Designing a minibinder against ALG13

The binder covers a largely helical surface of ALG13, a subunit of UDP-N-acetylglucosamine transferase, where nonpolar side chains lie among polar and charged ones.

Target sequence: MADEQNLVFVTVGTTSFDRLVETASSPTICEVFKRLGYKKLLLQIGRGEFEPETCSTGQFTVEYYRYKESIADDIRRASLVISHAGSGTTLEALQAGRHLIVVINEDLMGNHQFELAKQLAKDNHLYYSTCSSLQDVLEDQDLSNLVPFPPGNPKVFGSYMNSVMGLSDK

Starting binder, 69 residues in four helices: MRRITEEDARRAGRAFRERLERSGDLEEVIREVARELLKEVGVENLEERLEKFMRNPNLVYEFVKLGYR

This is the structural model for those sequences.
Amino acid sequence: MADEQNLVFVTVGTTSFDRLVETASSPTICEVFKRLGYKKLLLQIGRGEFEPETCSTGQFTVEYYRYKESIADDIRRASLVISHAGSGTTLEALQAGRHLIVVINEDLMGNHQFELAKQLAKDNHLYYSTCSSLQDVLEDQDLSNLVPFPPGNPKVFGSYMNSVMGLSDK
Amino acid sequence: MRRITEEDARRAGRAFRERLERSGDLEEVIREVARELLKEVGVENLEERLEKFMRNPNLVYEFVKLGYR
């Protein structure tokens, strides 16, 4: 069984991203999670100052922690991962085959991590979002349409690299 | 200069995954591992060719996929 708790896992890695933690745990977004059938929200909040309000009802649970030795088990248990744009976390979630939304911090403009997230989204491996668009992404995008991220192909990469670098047969 | 082999690509993929887990900075890790691969092959104008690699999004994308196994 892939997921018995219908878990949403929100992670910011070892950094802080208070806007994401606050947005994802807001009453508005939690109502969206409930409507989509999720039963638990778990937030890994890192260095952030904002501490989400916890709750446990018969229908929905919100919990958080700052750090564990590894977040891999939470990623594997989750039905949906919502992650900051950390490259390691992004690849780990895709490798685990989890549905993934990557939330870009609008205050951190102009690095190549945004370009990779856009390419992954263009190929339907994840949806990317901002904090302000997260509700729309959750409501409007069908997670079942996401395409599993394929493993790399050393032969394909080698051929591309040889061609681009002028190493093919020359 | 020699051709990049399938084994070169596999080794690069392992190196990429290992460093990314420690660093977290995707661009820096891509650049470091690609530089090492191009150096091993013996390309001329290493930094010029590295920038050619970094500016090719499809090639970078195929490289990133090597970090999966």

All structures here, and all verdicts on whether an edit helps, hurts or leaves binding alone, come from computation rather than measurement. Each round edits the baseline, the best binder so far.

Round 1. What does Y61W do in the binder's fourth helix?

Result: Predicted affinity rises, and this becomes the baseline. Tryptophan gives up tyrosine's hydrogen bonds to target D123 and H125, keeps L120 and F149, and reaches L116. Covering nonpolar surface with a larger ring may outweigh the lost bonds.

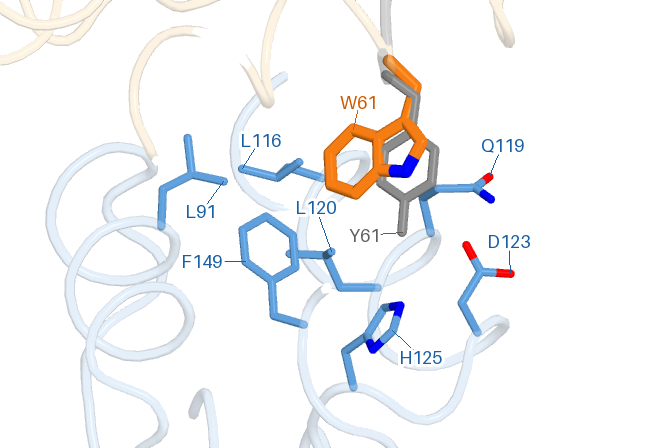
Y61W, old side chain in gray and new in orange, with target L116, L120, D123, H125 and F149 in blue. These views use one predicted model apiece and draw its polar contacts as dashes; the discussion ignores those that don't recur across predictions.

Round 2. How do V43I, in a loop, and E62I, in helix 4, fare together?

Result: The pair is favored by the calculation and is kept. I43 adds target M165 to its contact with L167, while I62 adds target Y160 to F157. Both extend nonpolar contact, though this round cannot divide the credit.

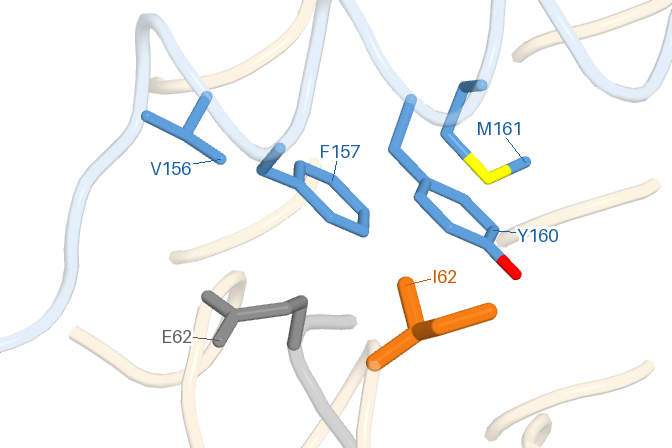
E62I beside target V156, F157, Y160 and M161.

Round 3. What happens with I62D?

Result: It is predicted to impair binding, so I62 stays. Isoleucine rests against target F157 and Y160, whereas aspartate only grazes them. A short, charged side chain probably suits these aromatic rings poorly.

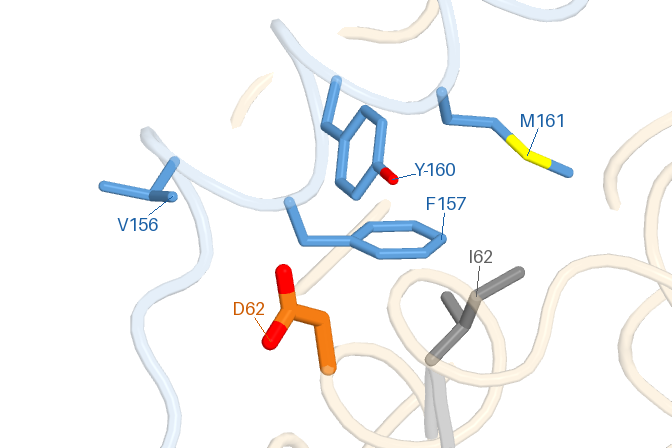
I62D beside target F157 and Y160.

Round 4. What about L38D in helix 2?

Result: Predicted affinity falls sharply, and the edit is dropped. Leucine lies against target M165, but aspartate makes no lasting contact with the target. The likely cost is lost packing plus a charge beside a hydrophobic patch.

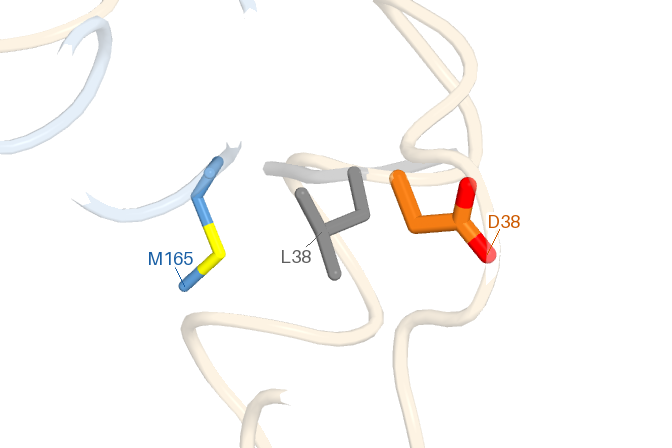
L38D with target M165.

Round 5. How does the binder respond to I4L, in its opening loop, with F63L in helix 4?

Result: It is expected to be a much weaker binder, and the baseline stands. L4 retains target M161 and the backbone hydrogen bond to N162, but stops packing against N162 and L167. L63 loses the contact phenylalanine made with target F157. Both edits preserve hydrophobicity, so shape seems to matter at one or both sites.

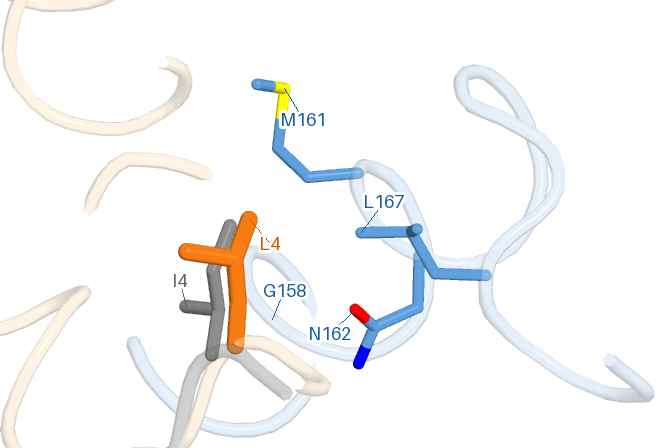
I4L among target M161, N162 and L167.

Round 6. What follows from the loop edits G24T and Y68W?

Result: The pair is strongly disfavored by the calculation and discarded. Position 24 only brushes the target either way, while position 68 keeps target Q95 and trades L91 for F149. That trade may hurt, or threonine may strain a turn that needs glycine's flexibility.

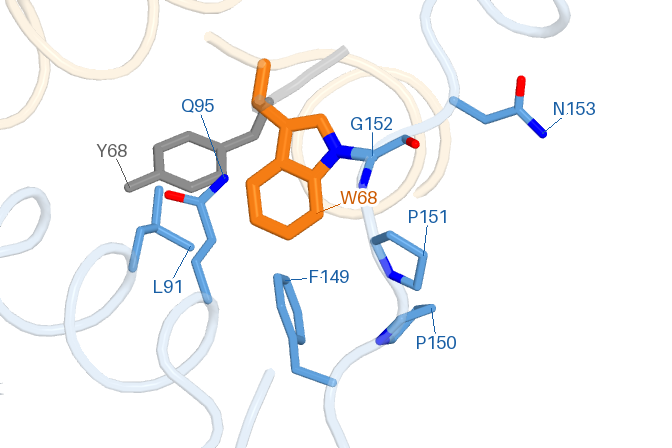
Y68W near target L91, Q95 and F149.

Round 7. What does the charge reversal R3E do in the opening loop?

Result: Predicted affinity is about the same, and R3 remains. Arginine contacts target L167 and forms a salt bridge with D169; glutamate instead lies against N162 and S168. The salt bridge appears dispensable.

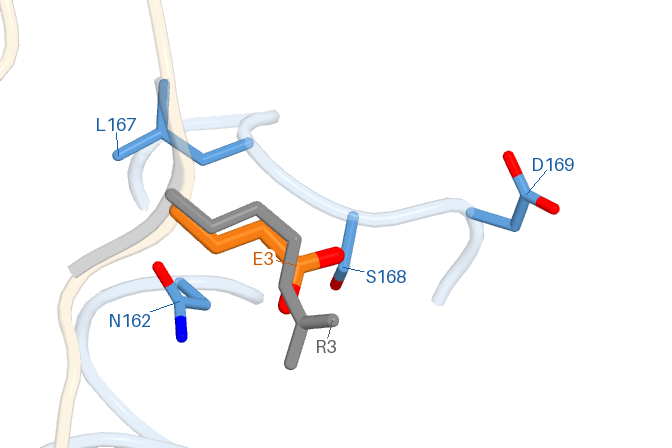
R3E with target N162, L167, S168 and D169.

Round 8. How does R17V in helix 1 fare?

Result: The variant is expected to be a weaker binder and is set aside. Arginine skims target Q95, and valine skims L91, which explains little. The effect may be indirect, since binder L20 loses target G88 and binder V64 loses target L91.

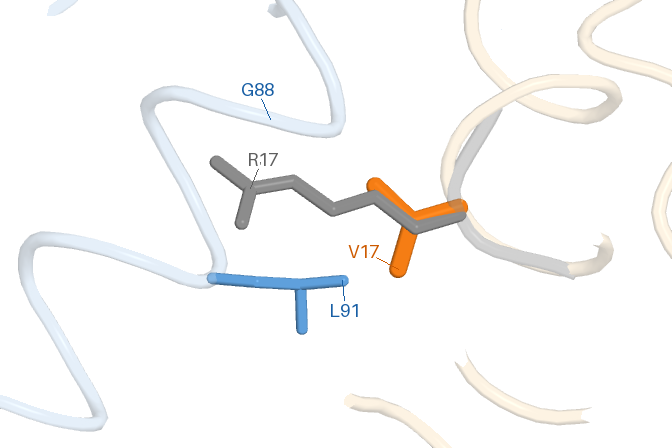
R17V near target G88 and L91, with the old binder laid onto the new pose.

Round 9. What comes of N56R, in the loop before helix 4?

Result: Predicted binding is essentially unchanged, as is the baseline. Arginine hydrogen-bonds to target Y160 and rests on V164, both of which asparagine hardly reached. Losses elsewhere, including binder A9 against target F157, may offset this.

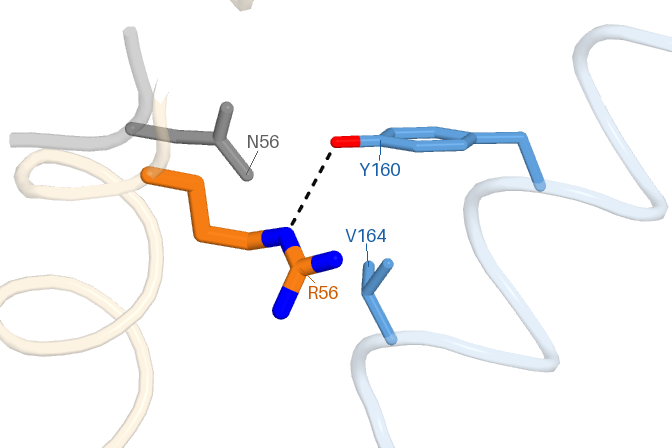
N56R beside target Y160 and V164.

Round 10. What if L37K in helix 2 accompanies I62M?

Result: Predicted affinity falls, and neither edit is kept. Lysine brings a charge to the fringe of target F157 and M161. Methionine keeps target F157 and Y160 and adds V156, but the binder shifts its position, making the cause hard to assign.

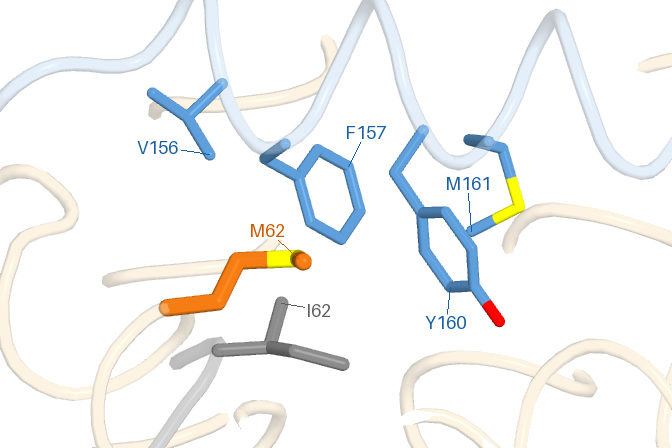
I62M with target V156, F157 and Y160.

Round 11. How do E21D in helix 1 and L26V in helix 2 affect the design?

Result: They are disfavored by the calculation and dropped. D21 no longer sits close to the like charge of target E92, and V26 settles against target L116. Both look helpful, so these contacts do not explain the outcome.

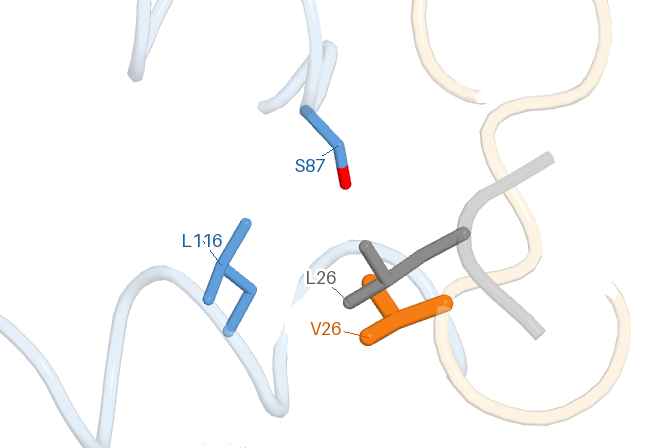
L26V near target S87 and L116.

Round 12. What is the effect of R3S together with K65H in helix 4?

Result: The calculation shows no clear preference, so the baseline holds. The salt bridges from binder R3 to target D169 and from binder K65 to target D123 disappear, while H65 still meets target F149. Such charge pairs may contribute little because water competes for them.

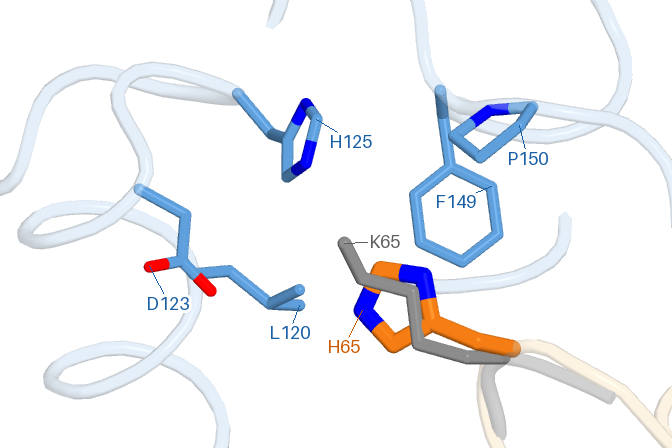
K65H near target D123 and F149.

Round 13. What do S23E, in the loop after helix 1, and R69L, at the binder's C-terminus, do?

Result: They are predicted to improve binding, and both join the baseline. Serine had no stable target contact, whereas glutamate hydrogen-bonds to the backbone and side chain of target T14. Leucine lies on target G152 and P154, where arginine made only glancing contact nearby. Either new anchor could account for the gain.

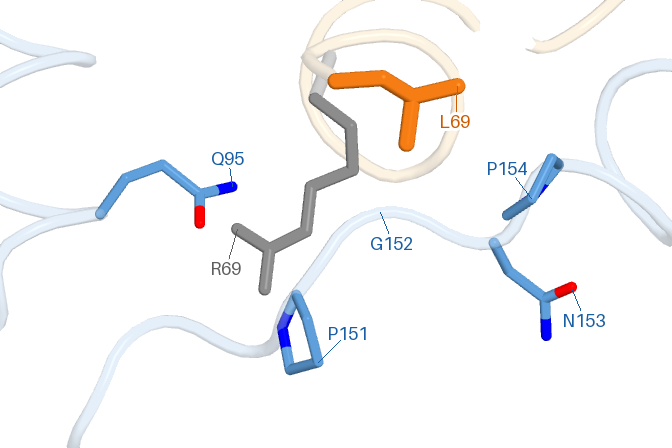
R69L beside target G152 and P154.

Round 14. What about V64F in helix 4 with L69H?

Result: Predicted affinity falls steeply, and the pair is rejected. F64 adds target L120 and F149 to valine's L91 and L116, and H69 adds a hydrogen bond to the backbone of target G152. However, binder W61 loses target L116, suggesting that phenylalanine crowds its neighbor. The more polar histidine could also contribute.

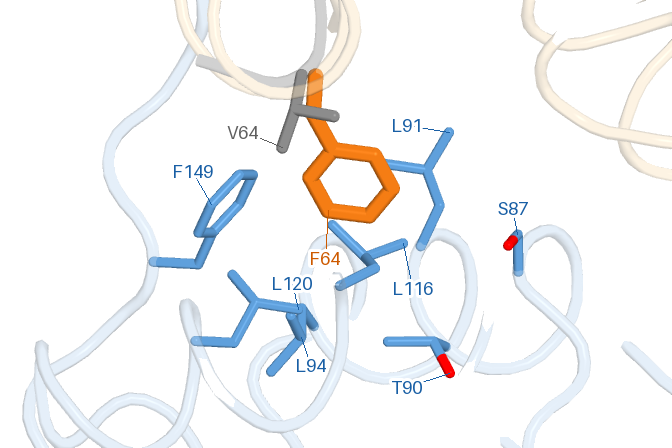
V64F among target L91, L116, L120 and F149.

Round 15. What happens when I62E restores the starting residue?

Result: The reversal is predicted to impair binding, so isoleucine stays. Glutamate keeps target F157 but loses Y160, and binder F53 loses target V164 and M165. With I43 still present, this supports a contribution from E62I itself in round 2.

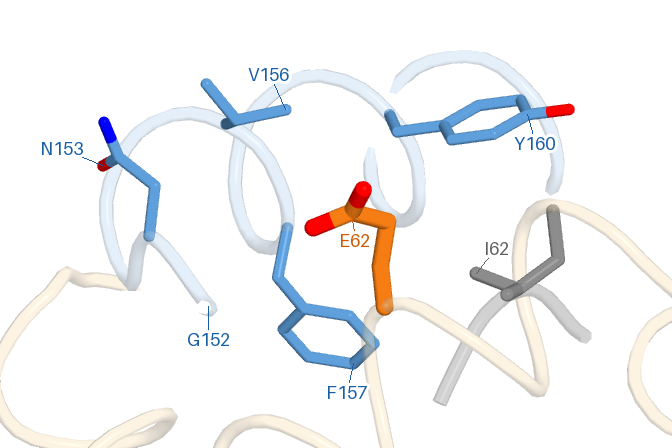
I62E beside target V156, F157 and Y160.

Round 16. How does I4H fare with R10Y in helix 1?

Result: The design is expected to be a far weaker binder and is discarded. In the baseline, I4 sits against target M161, N162 and L167, and R10 against target P154. The edited binder cannot be placed reliably, so its contacts cannot be interpreted or either edit singled out.

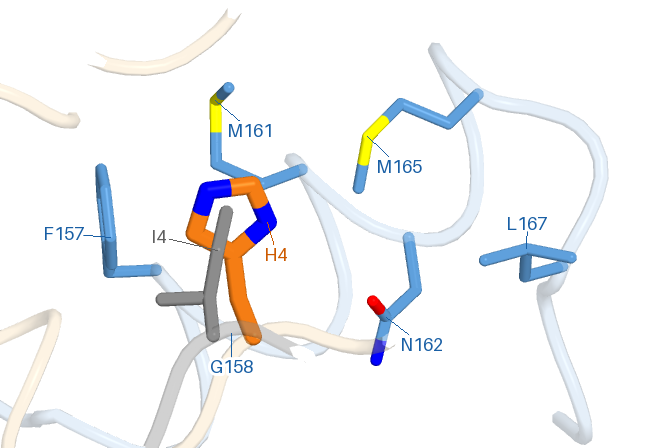
I4H with target M161, N162 and L167.

The best design overall is the baseline from round 13, carrying S23E, V43I, Y61W, E62I and R69L. It is expected to be a much stronger binder than the start, and its interface is confidently predicted.

Final sequence: MRRITEEDARRAGRAFRERLEREGDLEEVIREVARELLKEVGIENLEERLEKFMRNPNLVWIFVKLGYL

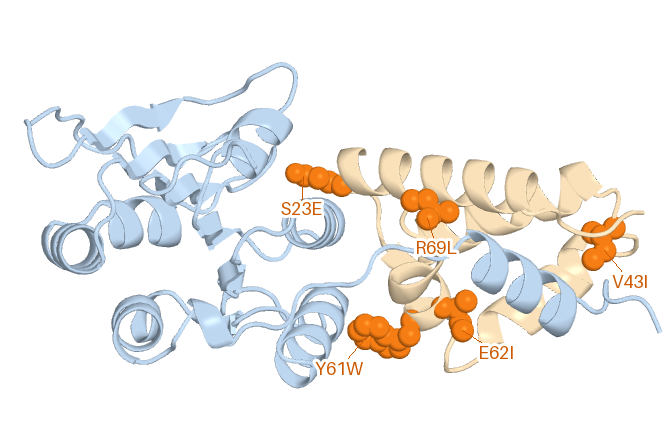
The final complex, with the target pale blue, the binder pale orange and side chains that differ from the start as orange spheres.

The predictions favor a binder that covers the target's hydrophobic stretch from F157 to L167 with well-fitted nonpolar side chains. The clearest cases are binder I62 against target F157 and Y160, and binder L38 against target M165. Binder I4, F53 and F63 also line this stretch, although none was edited alone. Around target L91, L116 and L120, the favored arrangement is a large aromatic at binder position 61 beside a compact valine at 64. At the edges, glutamate at 23 bonding to target T14 and leucine at 69 against target P154 are favored as a pair.

Binder positions 3, 56 and 65 tolerate the substitutions tried, and the salt bridges at 3 and 65 seem optional. The predictions argue against acidic residues at 38 or 62 and valine at 17. On the weaker evidence of paired edits, they also discourage replacing I4 or F63 and adding bulk at 24, 64 or 68.